The nanobody covered a largely helical surface on an archaeal polymerase nucleotidyl transferase domain-containing protein, where lysines and glutamates lay among tyrosines. Such a surface offers charged groups for pairing, along with rings and hydrocarbon stems for packing.

Target sequence: MERKLTILKPFFEDPNRKYSIRELSRILKINHTTVRQYLNKLVKEGFLSFKKEGLYSFYRIVLSKKTLNLKLYYNLEKLRESGLIEALEKKYDLPVIVLFGSYSSATDDITSDVDLCLISNIEKEVSTEKYEKVLNRKVSIHKFNKKSWEKTKKLNPNLVNSICNGIVLSGELEVL

Starting nanobody: EVQLVESGGGLVQAGGSLRLSCVASGISLSGYAMAWYRQPPGNERDWVATIGYIFTHYADSVKGRFTVSRDNAKNTLYLQMNSLEPEDTATYYCWDPRNDIWGQGTLVTVSS

All structures and binding outcomes here came from computation, not experiment. Residues are numbered sequentially along each chain, not by an antibody scheme. Every mutation was made in the binder, on the running best, which at first was the starting design.

The first mutant was Y53R+W95V+R98Y. In CDR2, Y53 had packed against target E81 and hydrogen-bonded to it through the backbone; in CDR3, W95 had rested on target K130 and Y131, and R98 on target E86. The mutant scored far below the start and could not be placed reliably on the target. No single mutation could be blamed.

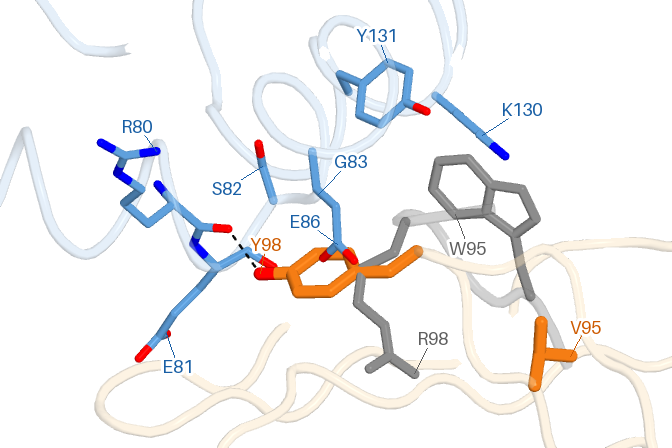
R98Y and W95V near target E86, K130 and Y131, with old side chains in gray, new ones in orange and target residues in blue. Throughout, dashed lines are the polar contacts of just the one model drawn; the description keeps to bonds found in a majority of the models.

W95D exchanged only the tryptophan lying against target K130 and Y131. It was expected to hurt, and its binding position was uncertain. Aspartate could in principle pair with lysine, but apparently could not replace the broad packing face of an indole ring.

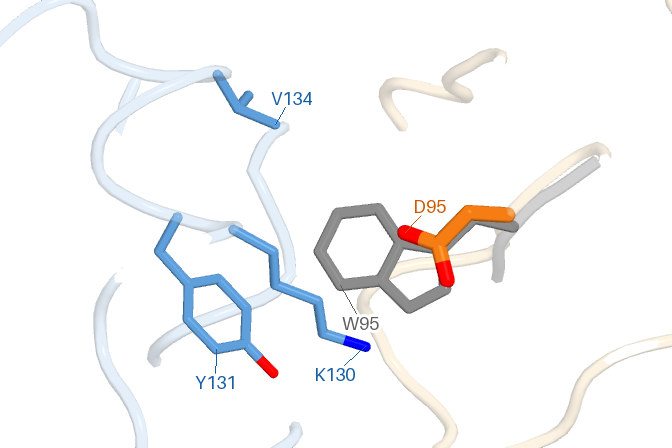
W95D beside target K130, Y131 and V134.

W95Q put a neutral amide in place of the same ring on target K130 and Y131. By the model, this mutant was far less likely to bind, and no dependable complex emerged. Together with W95D, it suggested that losing the large aromatic surface was the problem, whether the replacement was charged or neutral.

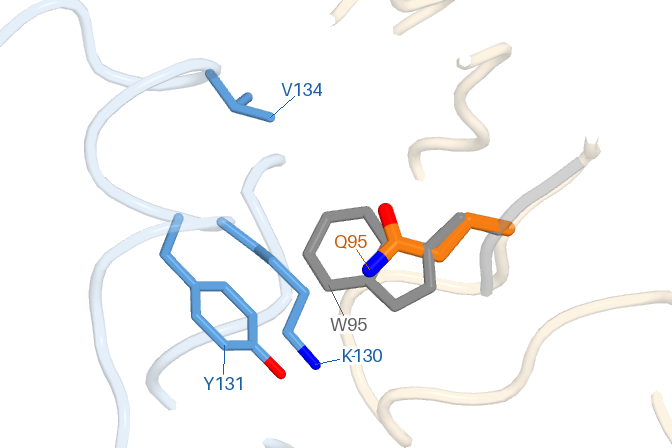
W95Q laid onto the earlier design's pose, with target K130, Y131 and V134.

Y32W enlarged a CDR1 ring that had only grazed target E86. The mutant scored above the start and became the running best. The binder shifted, with W32 packing against target E81 and G83. Binder G31 gained a backbone hydrogen bond to target R80, binder A33 bonded backbone to backbone with target E81, and binder I54 met target Y74, while some CDR2 contacts with target L5 and K9 disappeared. The larger ring probably seated CDR1 more snugly.

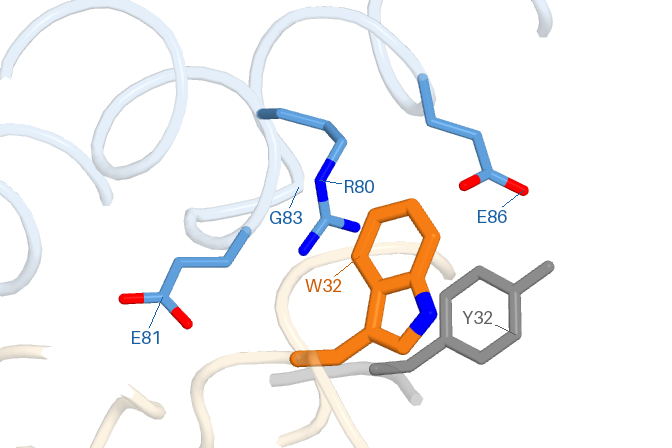
Y32W among target R80, E81, G83 and E86.

T50Q+Y53L+F55L altered CDR2, where T50 had touched target V134, the Y53 backbone had bonded to target E81, and F55 had lain among target K9, K78, E81 and V134. This mutant was expected to be a weaker binder than the running best. Q50 added a hydrogen bond to the target E81 backbone and L53 kept its backbone bond, but L55 packed only on target Y74, and CDR1 lost its newly acquired hydrogen bonds. Those losses may have outweighed the gains, although the mutations' effects could not be separated.

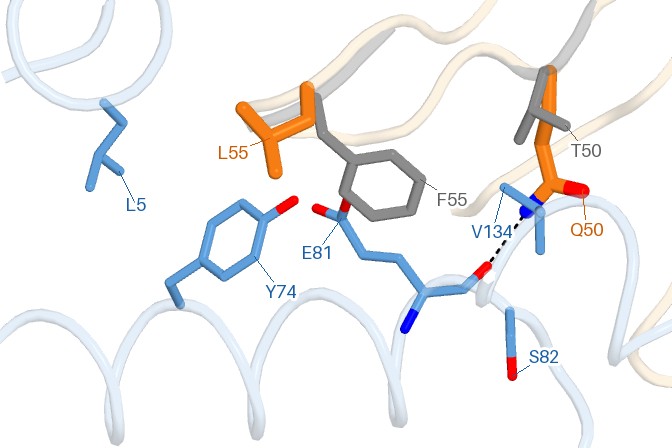
F55L and T50Q, with the old binder laid onto the new pose, near target L5, Y74, E81 and V134.

P97L replaced a CDR3 proline that had both packed against target Y131 and hydrogen-bonded to it through the backbone. The score fell far below that of the running best, and the model found no convincing placement. Proline restricts the backbone, so leucine may have loosened the loop or proved too bulky for the site.

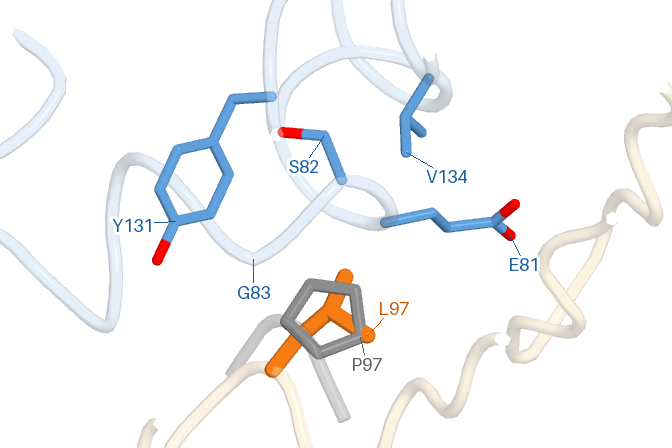
P97L near target S82, G83, Y131 and V134.

Y53D introduced an acid where tyrosine had contacted target E81 only through a backbone hydrogen bond. The mutation was expected to help and was carried forward with Y32W. D53 kept that bond, despite bringing its negative charge close to the glutamate. Binder W32 gained packing on target E86, and binder H57 traded bonds to the backbone of target K133 and V134 for one to target K78. The local contacts did not explain the gain, though these adjustments may have contributed.

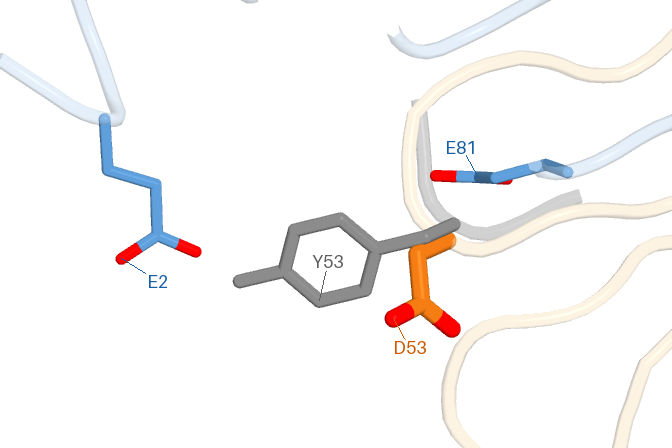
Y53D with target E2 and E81.

S30E added a charge at a CDR1 position with no lasting target contact. It scored about level with the running best and was not kept. The glutamate also found no partner, which probably explained the indifference, although binder D53 picked up packing against target E81.

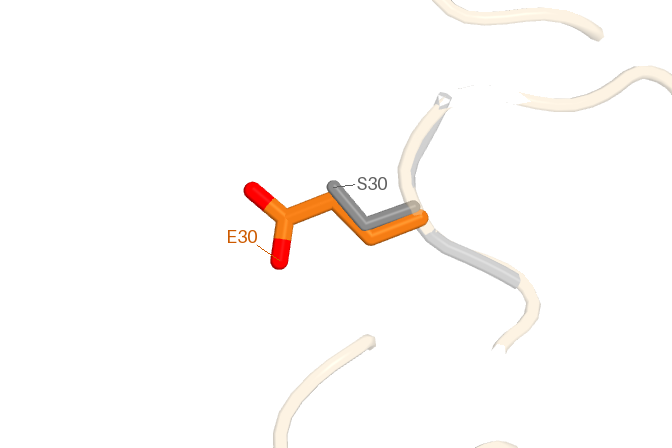
S30E, with no target residue close enough to be drawn.

G31L gave a side chain to the neighboring glycine, whose backbone had hydrogen-bonded to target R80. The result was expected to be a much weaker binder. L31 lacked that bond and merely brushed target E81; binder A33 gained packing on that glutamate, but binder W32 came away from target G83. Glycine's small size or backbone freedom may have been needed for CDR1 to lie close.

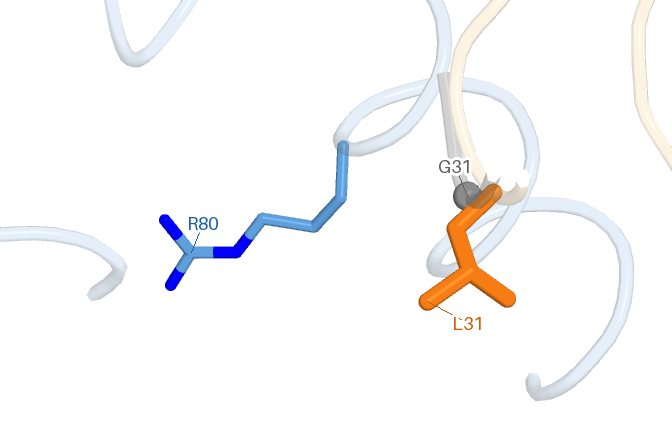
G31L beside target R80.

T56I made a CDR2 residue without steady target contacts more hydrophobic. By the model, binding was about as likely as before, and the running best stood. Isoleucine likewise stayed out of the interface, presumably leaving its extra hydrocarbon with nothing to cover.

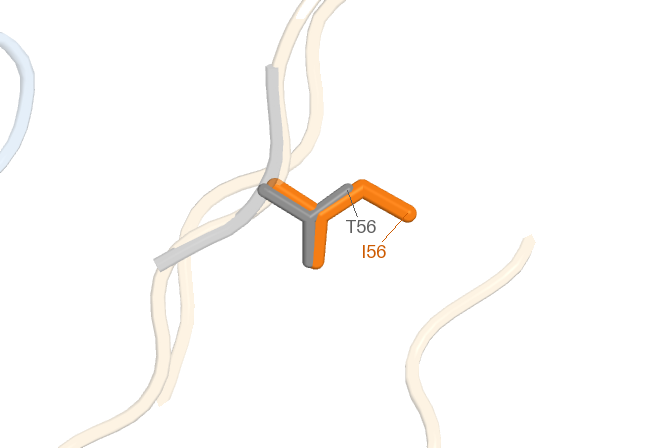
T56I, with no target residue within drawing distance.

L29I+G52R+T56I combined that mutation with two others. Neither L29 nor T56 had engaged the target, and G52 had only skimmed target E81. The mutant scored above the running best, and all three mutations were carried forward. R52 formed salt bridges with target E13 and E81, hydrogen-bonded to target Y74 and packed along target K78 despite their like charges. Binder D53 now made a salt bridge with target K9 and binder A33 met target S82, while CDR1 gave up its bond to target R80 and its packing on target G83 and E86. I29 and I56 made no steady contacts. An arginine spanning two acids offered a plausible explanation, but G52R was never tested alone.

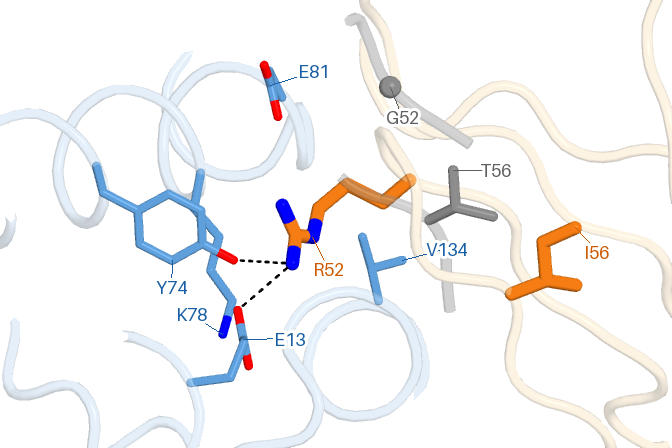
G52R and T56I, with target E13, Y74, K78, E81 and V134.

D53Y restored the original tyrosine, removing the aspartate that paired with target K9 and sat near target E81. This reversal was expected to hurt badly. Y53 packed on and hydrogen-bonded to target E2 instead, binder I54 moved from target K9 to T6, and binder R52 lost its salt bridge to target E13. In this setting, aspartate seemed to hold CDR2 in register with the target's charges.

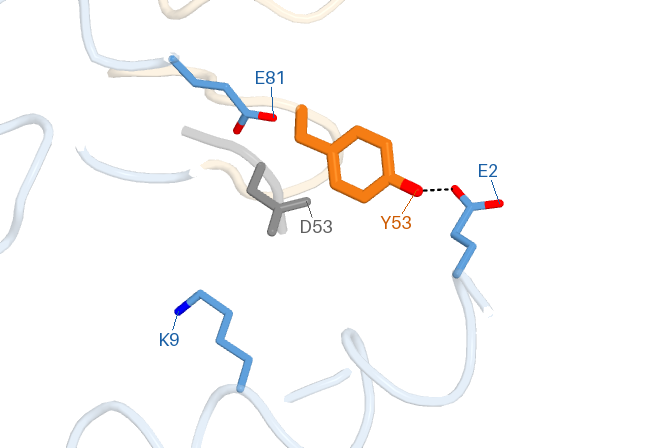
D53Y near target E2, K9 and E81.

N99Y replaced a CDR3 asparagine that had hydrogen-bonded to target K90. The score hardly moved, and asparagine was retained. Tyrosine packed against the same lysine, so one kind of contact may have compensated for the other.

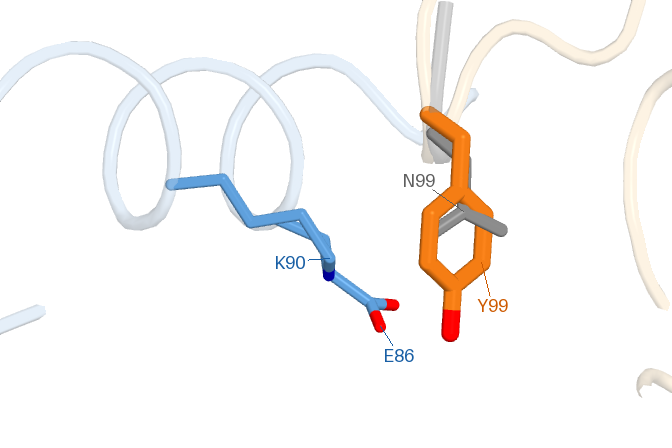
N99Y beside target E86 and K90.

D100L swapped the CDR3 aspartate that formed a salt bridge with target K130 for a nonpolar residue of similar shape. The model rated this mutant far less likely to bind and could not settle on a binding position. Loss of the charge pair was the likely cause.

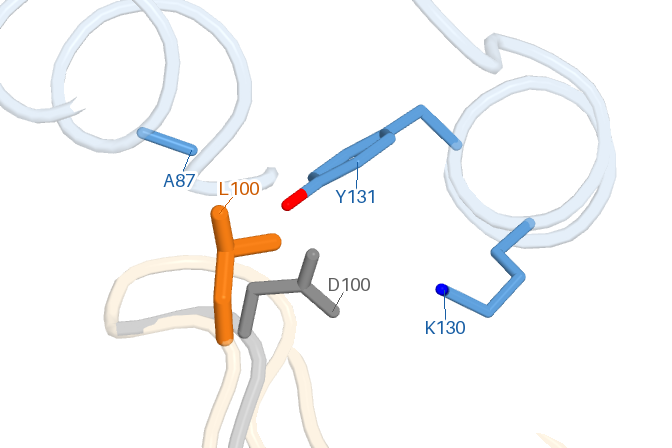
D100L laid onto the earlier design's pose, with target A87, K130 and Y131.

D100G removed the side chain that paired with target K130 altogether. It too scored far below the running best, again without a trustworthy complex. Since both leucine and glycine fared poorly, the missing carboxylate explained the results better than crowding did.

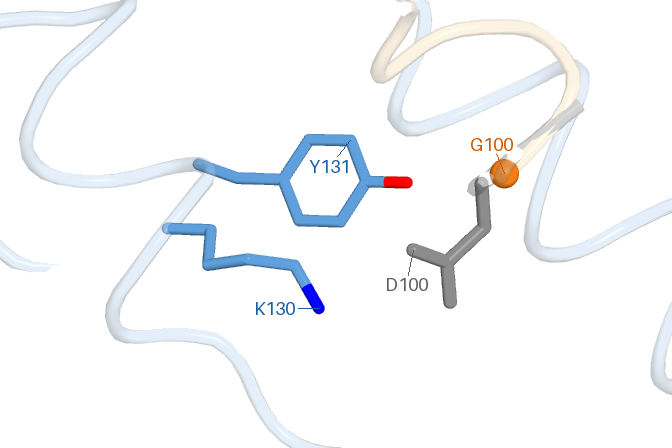
D100G laid onto the earlier design's pose, with target K130 and Y131.

F55P placed proline in CDR2, where phenylalanine had by then come to rest on target K9 and E13. A much weaker binder was expected. P55 touched target I27 instead, and binder R52 lost its salt bridge with target E13. Some like-charge approaches also disappeared, but losing the ring and constraining the backbone probably cost more than that relief was worth.

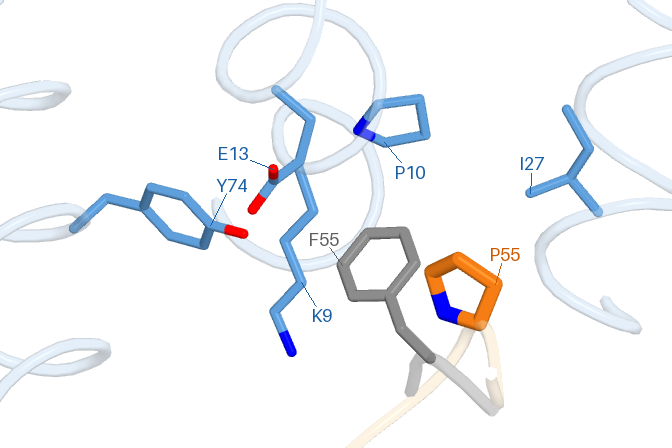
F55P among target K9, P10, E13, I27 and Y74.

P97T put a small polar residue in place of the proline that packed on and bonded to target Y131. It scored below the running best and was dropped. T97 preserved the backbone bond and added a hydrogen bond to the backbone of target S82, but no longer packed on the tyrosine. As with leucine, the result suggested that proline's compact, rigid ring was hard to replace.

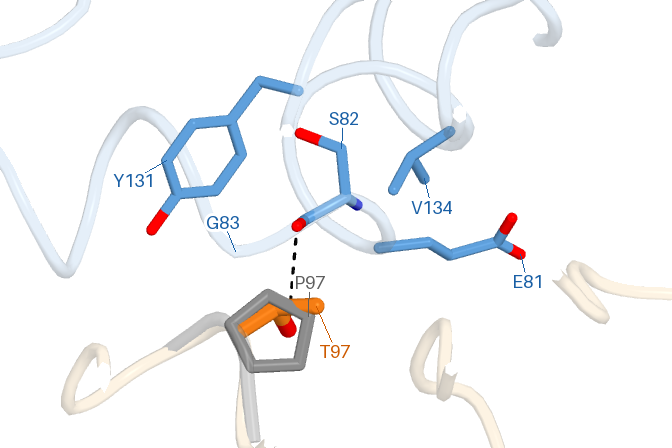
P97T near target S82, G83, Y131 and V134.

The overall best design was therefore L29I+Y32W+G52R+Y53D+T56I, which scored far above the start and had a confidently predicted interface.

Final nanobody: EVQLVESGGGLVQAGGSLRLSCVASGISISGWAMAWYRQPPGNERDWVATIRDIFIHYADSVKGRFTVSRDNAKNTLYLQMNSLEPEDTATYYCWDPRNDIWGQGTLVTVSS

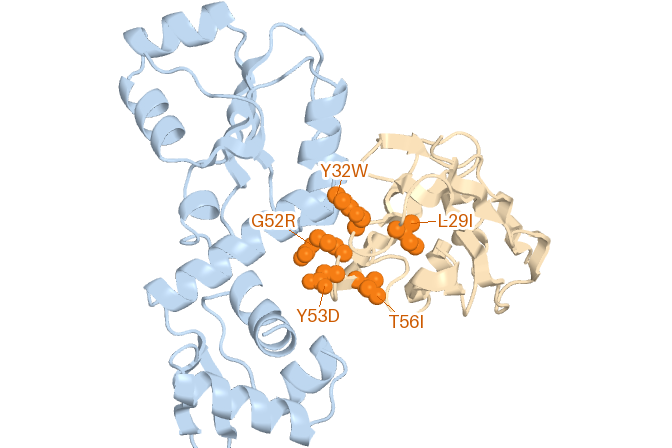
The whole final complex, with the target in pale blue, the binder in pale orange and side chains that differ from the start as orange spheres.

Taken together, the predictions favored a binder that held two neighboring patches. Around target K130 and Y131, they called for a large aromatic residue at binder position 95, proline at 97 and an acid at 100, with framework Y37 and W102 also flanking the lysine. Around target K9, E13 and E81, they favored a CDR2 of complementary charges: aspartate at 53 for the lysine and, on less direct evidence, arginine at 52 for the glutamates, with phenylalanine at 55 packing alongside. In CDR1, the preferred arrangement was glycine at 31 followed by tryptophan at 32, lying against target R80 and E81.

Binder positions 30, 56 and 99 tolerated the single mutations tried without benefiting from them. The changes to avoid, by the model, were shrinking W95, neutralizing D100, adding bulk at G31, replacing P97, putting proline at 55, and removing D53 once it had paired with the target. A new hydrogen bond did not make up for lost ring packing or a broken salt bridge in those mutants that made the trade.